User: The target is a STAS/SEC14 domain-containing protein from Desulfosarcina: MPIQRHTDQAKRLTILTATGEVLVDEIVEVVSAFKDDLPALNILWDFRKAYLTESFESEFTRGIAKLAKTSVGLRRDGKTAYVASSDLVFGMCRMFTTQLGLEGALHSTMVFREMDEALKWLCD

The starting nanobody, numbered sequentially rather than by an antibody scheme: QVQLVETGGGLVQAGGSLRLSCAASGSTFSIIQMGWFRQAPGKEREFVATILSIGGSTYYADSVKGRFTISRDNGKNMVYLQMHSLKPEDTAIYYCAALPVSRDYAPNEFDYWGQGTQVTVSS

Here is the predicted structure of the unmutated complex.
Amino acid sequence: MPIQRHTDQAKRLTILTATGEVLVDEIVEVVSAFKDDLPALNILWDFRKAYLTESFESEFTRGIAKLAKTSVGLRRDGKTAYVASSDLVFGMCRMFTTQLGLEGALHSTMVFREMDEALKWLCD
Amino acid sequence: QVQLVETGGGLVQAGGSLRLSCAASGSTFSIIQMGWFRQAPGKEREFVATILSIGGSTYYADSVKGRFTISRDNGKNMVYLQMHSLKPEDTAIYYCAALPVSRDYAPNEFDYWGQGTQVTVSS
């Protein structure tokens, strides 16, 4: 399913919404486009209606580490929140944020269960 | 509350092998991620390896790739670190860490830590 992108300029926030099955290639495509179509200062990935399959898990280790390394170079400040309802999606978001930290990311990241908590954290 | 207990540390010759174990007790139904860190005397604690409880995805520090393997017991809150080809620079206190599942959010770092187990690699 294509990931939908919306920017709320007043909140300086770009929201990326995934619905249904999420593929690693869809995430890579969205992040790769940031260099040509810059997101707002803050980013929210909304995975509340998303799910992952075994194919995502097998590709994650190969692709997301490289993507994390590339992403470190594209962001200097701002906040990125991930909102995930399922334990599997939550865990995969946590693994990615762990990889960002190991690659030296300077921007703040956090993984949430609830949208309201993510929005509060982004406005701080 | 989660309590973590590491076992399996000890003295080993360079080139040798050890297997560390970490048992999580308490509110064990809630652990989503576990990992191993280590701290040598006079150095900062450094990441070694991590594993998800669901799906089993793993990640390793470059310094241990190919030599160490993290694994877990299916359906249990146990994590293991199999260490091969040990070097004197692997000498450290090894800590198990866990992140519980939360309804609201989790920090970027692990919430619970064990007391550590000493691994000493002699040349």

All structures and effects on binding discussed here come from computational prediction, not from experiments.

Identify the impact on binding strength of threonine in place of the binder's Gly55 and isoleucine in place of its Glu109.

Model: Gly55 in CDR2 grazes target Glu57, and Glu109 in CDR3 grazes target Arg94. Predicted binding strength decreases, so the starting design remains the incumbent. The variant has no reliable placement, and neither substitution can be blamed alone.

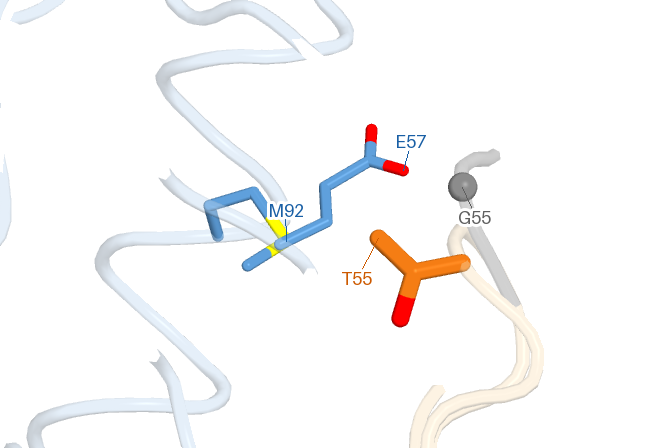
Threonine in place of Gly55, with the old side chain gray, the new one orange, and target Glu57 and Met92 blue. In every panel, a dashed line is a polar contact in that particular model; only those that persist from model to model count as bonds in the text.

User: Phenylalanine in place of Val101 would impair recognition of the target. True?

Model: This CDR3 valine lightly touches target Asp87 and Arg113. True, recognition is predicted to suffer. The binding geometry becomes uncertain; perhaps the loop, as it stands, cannot accommodate a ring.

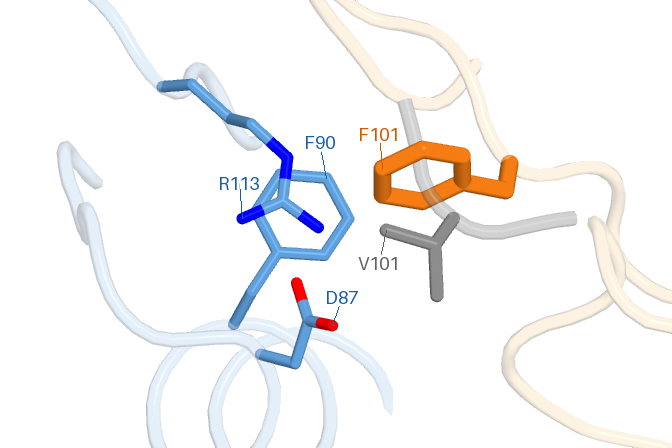
Phenylalanine in place of Val101, with target Asp87, Phe90 and Arg113.

User: With isoleucine in place of both Gly55 and Arg103, does binding go down?

Model: Gly55 brushes target Glu57, while Arg103 in CDR3 brushes target Arg113 and Glu114. Yes, predicted binding goes down. No dependable complex emerges to explain why.

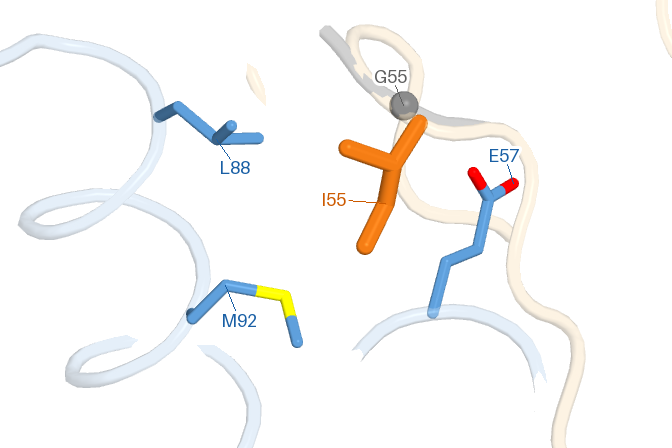
Isoleucine in place of Gly55, with target Glu57, Leu88 and Met92.

User: Identify the impact of serine in place of Gly55 and phenylalanine in place of Tyr105.

Model: Gly55 skims target Glu57, and Tyr105 in CDR3 skims target Phe90, Met110 and Val111. Computed binding strength decreases, and the placement is uncertain. Glycine's backbone freedom may matter, but the lost tyrosine hydroxyl could also contribute.

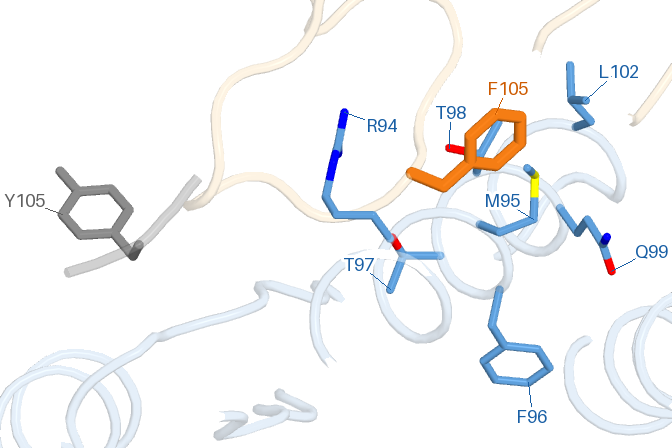
Phenylalanine in place of Tyr105, laid onto the earlier pose, with target residues including Arg94, Met95 and Thr98.

User: Proline in place of Val101 would impair recognition. True?

Model: The valine lies just within reach of target Asp87 and Arg113. Not true; predicted recognition stays about steady, and the incumbent is kept. Proline retains only a faint contact with Arg113, suggesting that valine contributes little here.

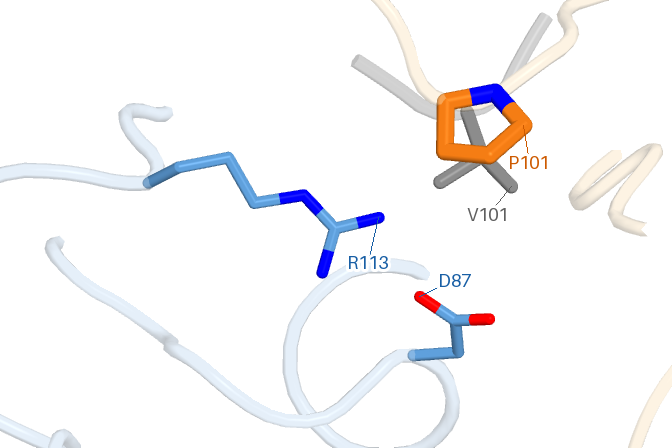
Proline in place of Val101, with target Asp87 and Arg113.

User: Does binding go down with valine in place of Ala106?

Model: This CDR3 alanine grazes target Arg94 and Met110. No, modelled binding stays roughly level, and alanine is retained. Valine brushes target Thr109 instead, and binder Gln33 gains a hydrogen bond to target Thr98, apparently with little net benefit.

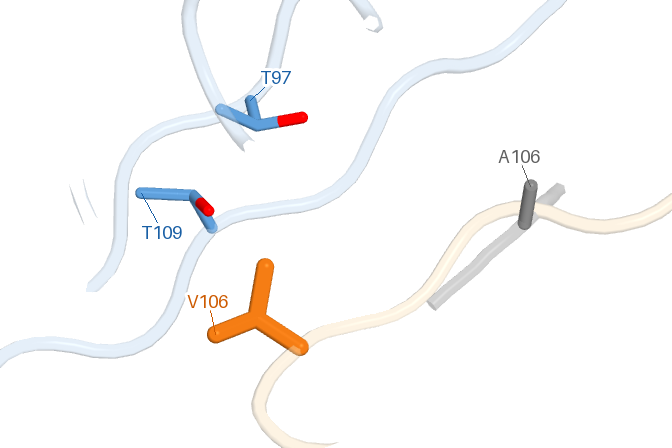
Valine in place of Ala106, with the old binder laid onto the new pose beside target Thr97 and Thr109.

User: Identify the impact of glycine in place of Thr58.

Model: Thr58 in CDR2 makes slight contact with target Thr61 and Met95. Predicted binding strength decreases, with no trustworthy pose. Exchanging a branched residue for flexible glycine may loosen this end of the loop.

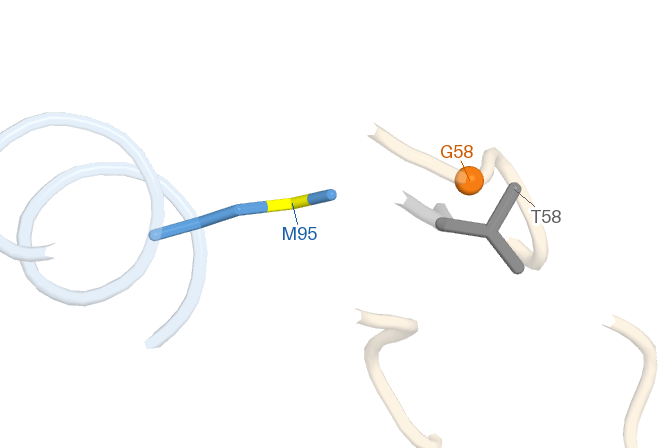
Glycine in place of Thr58, with target Met95.

User: Proline in place of Tyr59 would impair recognition. True?

Model: This CDR2 tyrosine rests against target Gln99 and Leu102. True, recognition is expected to be impaired, and the binder cannot be placed reliably. Proline removes both the aromatic ring and a backbone hydrogen-bond donor, so packing and local structure may both suffer.

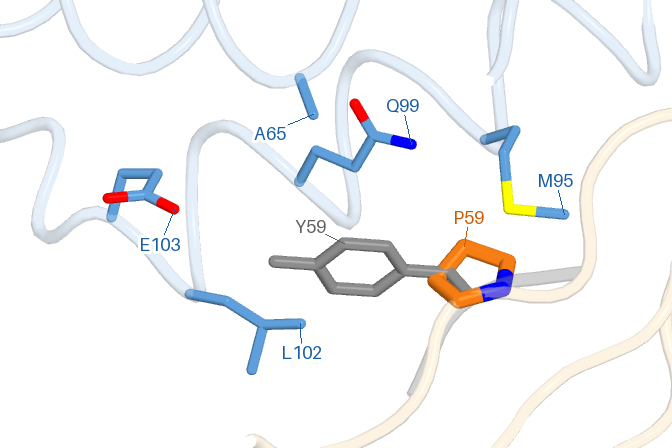
Proline in place of Tyr59, laid onto the earlier pose, with target residues including Gln99, Leu102 and Glu103.

User: With glutamate in place of Asp104, does binding drop?

Model: Asp104 in CDR3 lightly touches target Phe112 and Arg113. No, predicted binding stays about level, and the incumbent stands. Glutamate lies against target Met110 and Phe112 but approaches the target's negative Glu117. Binder Ser57 gains packing with target Met92, and binder Tyr59 a hydrogen bond to target Glu103. However, binder Asp62 nears that same glutamate, and binder Gln33 loses its hydrogen bond to target Arg94. Gains and penalties plausibly cancel.

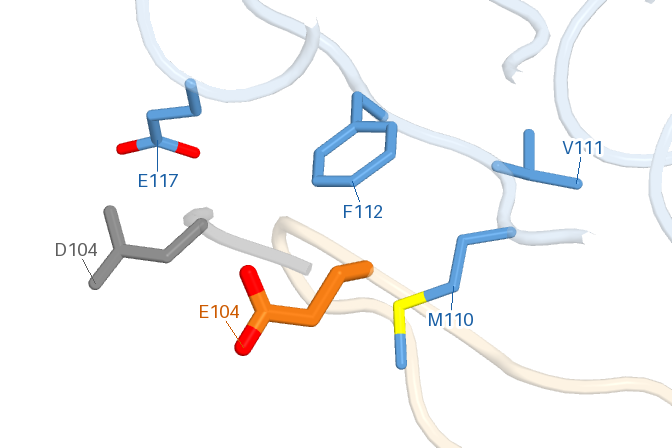
Glutamate in place of Asp104, with the old binder laid onto the new pose beside target Met110, Val111, Phe112 and Glu117.

User: Identify the impact of histidine in place of Asp104.

Model: Again, the aspartate only skims target Phe112 and Arg113. Computed binding strength decreases, leaving the geometry unresolved. Since glutamate is tolerated, this position may prefer a negative charge, perhaps because Arg113 is nearby.

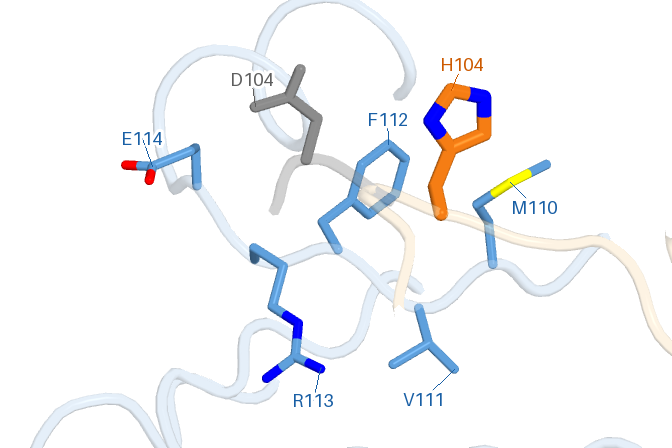
Histidine in place of Asp104, laid onto the earlier pose, with target Met110 through Glu114.

User: Aspartate in place of Gln33 would impair recognition. True?

Model: Gln33 in CDR1 hydrogen-bonds to target Arg94. True, predicted recognition is severely impaired, and no convincing complex forms. Although an acid might seem to suit arginine, aspartate is shorter and may bury its charge without reaching a partner.

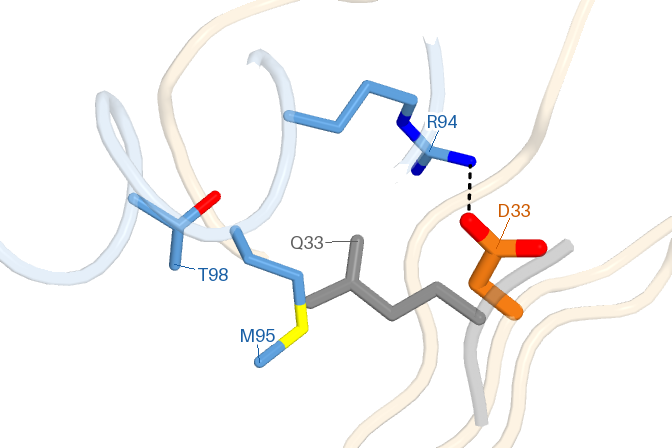
Aspartate in place of Gln33, with target Arg94, Met95 and Thr98.

User: Does binding go down with isoleucine in place of Tyr105?

Model: The tyrosine makes only glancing contact with target Phe90, Met110 and Val111. No, predicted binding goes up instead, and this variant becomes the incumbent. Isoleucine nestles against target Met110 and Phe112, so its compact, branched side chain probably fits this hydrophobic strand better.

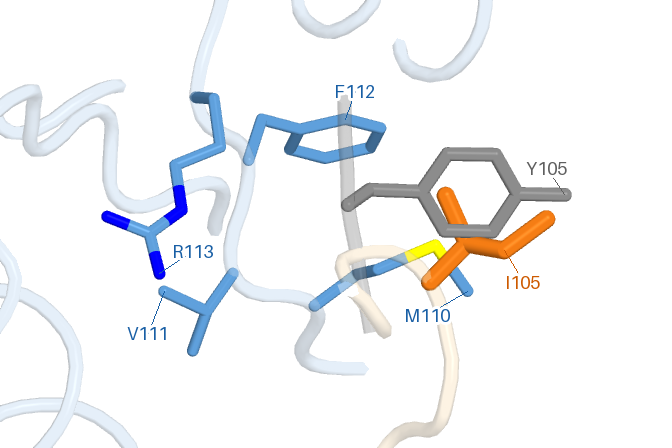
Isoleucine in place of Tyr105, with target Met110 through Arg113.

User: Identify the impact of alanine in place of Ser57 on this incumbent.

Model: The CDR2 serine brushes target Glu57, Thr61, Met92 and Met95. Modelled binding strength is essentially unaffected, so serine stays. Alanine packs against Met92, while binder Val101 loses packing with target Asp87, possibly an even trade.

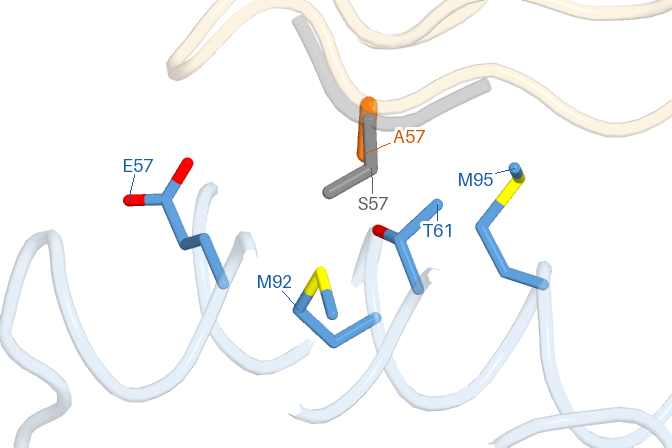
Alanine in place of Ser57, with target Glu57, Thr61, Met92 and Met95.

User: Aspartate in place of Pro100, together with arginine in place of Pro107, would impair recognition. True?

Model: Both sit in CDR3, where Pro100 has no consistent target contact and Pro107 grazes target Arg94 and Met110. Not true; recognition is predicted to improve, and both substitutions join Ile105 in the incumbent.

Each new residue hydrogen-bonds through its backbone to Arg94, and Arg107 also leans on Met110. The pose shifts: binder Ile32 leaves target Asp87 and Phe90 for Met95, binder Gln33 moves its hydrogen bond from target Arg94 to Gln99, and framework Phe37 meets target Leu102. Removing the prolines may let the loop settle around Arg94, though their separate effects are unknown.

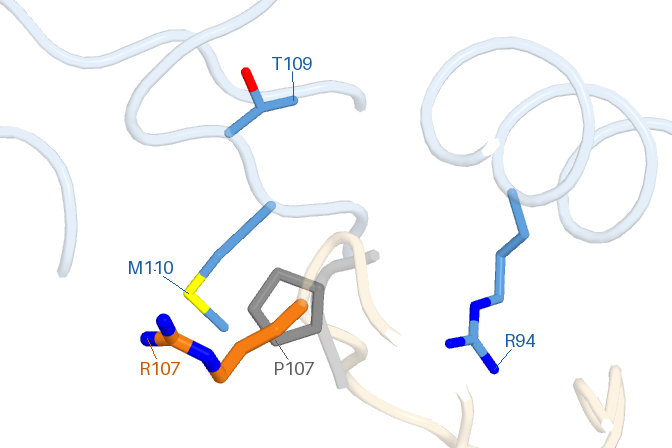
Arginine in place of Pro107, with target Arg94, Thr109 and Met110.

User: In this background, does binding go down with phenylalanine in place of Val101?

Model: Valine now sits against target Phe90 and Gly91, with its backbone hydrogen-bonded to target Arg113. No, predicted binding goes up, making this variant the incumbent.

Phenylalanine keeps that bond and packs against target Asp87. Binder Gln33, Phe47 and Leu52 gain packing with target Met95, Gln99 and Glu57, respectively. Binder Gln33 and Thr50 lose hydrogen bonds to target Gln99, and binder Ile54 leaves target Phe60. The same substitution hurts the starting design, so the intervening CDR3 changes probably create a setting that suits the ring.

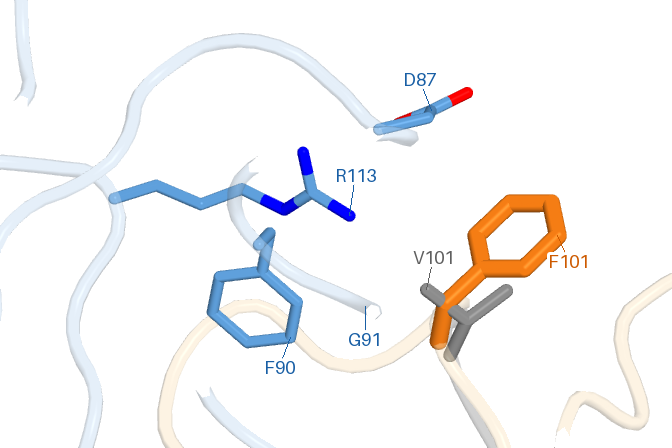
Phenylalanine in place of Val101, with target Asp87, Phe90, Gly91 and Arg113.

User: Identify the impact of methionine in place of Ser102 and glycine in place of Ala106.

Model: Ser102 in CDR3 skims target Arg113, while Ala106 rests on target Arg94 and shares a backbone hydrogen bond with target Val111. Predicted binding strength decreases sharply. Methionine finds no stable partner, and glycine keeps the bond but loses the packing. Binder Phe47 loses packing with target Gln99, and binder Leu52 and Ser57 lose contacts with target Glu57. A looser CDR3 might unsettle the interface, but either substitution could be responsible.

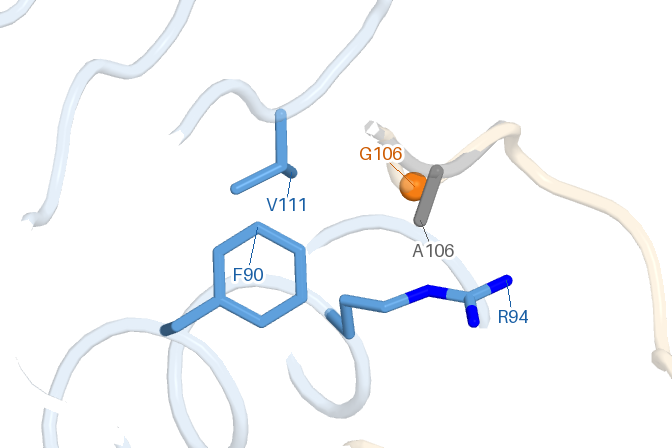
Glycine in place of Ala106, with target Phe90, Arg94 and Val111.

User: Alanine in place of Gly55, with proline in place of Phe110, would impair recognition. True?

Model: Gly55 grazes target Glu57, and Phe110 in CDR3 lies against target Thr98. True, predicted recognition is greatly impaired. Alanine packs against Glu57, and its backbone and that of binder Ile54 hydrogen-bond to it, while binder Tyr59 bonds to target Glu103. However, binder Ser57 loses its bonds to Glu57 and its packing with target Phe60, and proline scarcely reaches Thr98. Disruption in either loop may outweigh the gains.

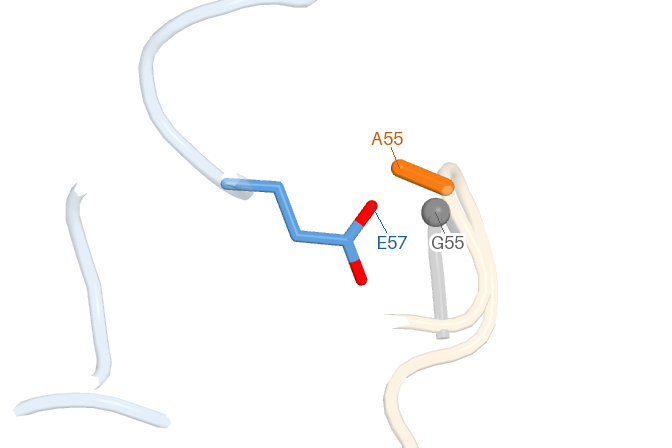
Alanine in place of Gly55, with target Glu57.

User: Which design is best overall?

Model: The incumbent carrying Asp100, Phe101, Ile105 and Arg107: QVQLVETGGGLVQAGGSLRLSCAASGSTFSIIQMGWFRQAPGKEREFVATILSIGGSTYYADSVKGRFTISRDNGKNMVYLQMHSLKPEDTAIYYCAALDFSRDIARNEFDYWGQGTQVTVSS

It is predicted to bind far better than the starting nanobody, with a confidently modelled interface.

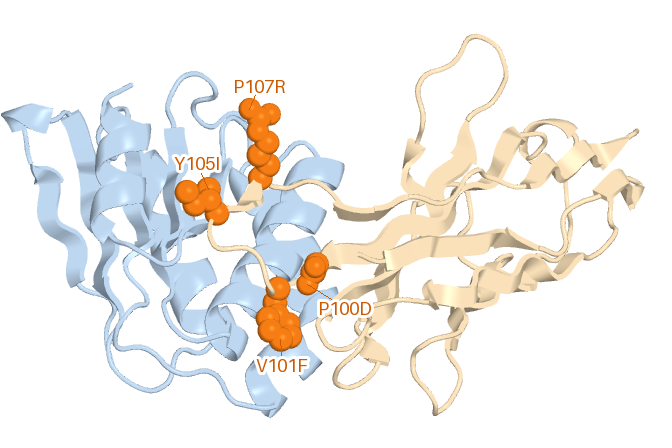
The whole final complex, with the target pale blue, the binder pale orange and side chains that differ from the start as orange spheres.

User: What does this target want from a binder?

Model: The predictions favor a CDR3 that engages target Arg94 and Arg113, largely through its backbone. Binder Asp100, Arg107 and Glu109 offer backbone hydrogen bonds to Arg94, and binder Asp111 adds a salt bridge. Binder Phe101, Arg103 and Asp104 bond to Arg113, with the acid at 104 also pairing with its charge. Favored nonpolar side chains are branched Ile105 against target Phe112, small Ala106 against Arg94, and aromatic Phe101 against target Asp87, the last only after the other CDR3 changes.

On the helices, the predictions favor hydrophobic cover: binder Ile32, Leu52 and Leu99 on target Met95, framework Phe37 and Phe47 on target Leu102, binder Tyr59 on target Ile64 and Gln99, and binder Phe110 on target Thr98. The binder's small, polar Ser57 hydrogen-bonds to target Glu57.

In the binder, they disfavor aspartate at 33, glycine at 58, proline at 59 and histidine at 104. Methionine at 102, glycine at 106, proline at 110 and replacements of Gly55 also warrant caution, though that evidence comes only from paired substitutions.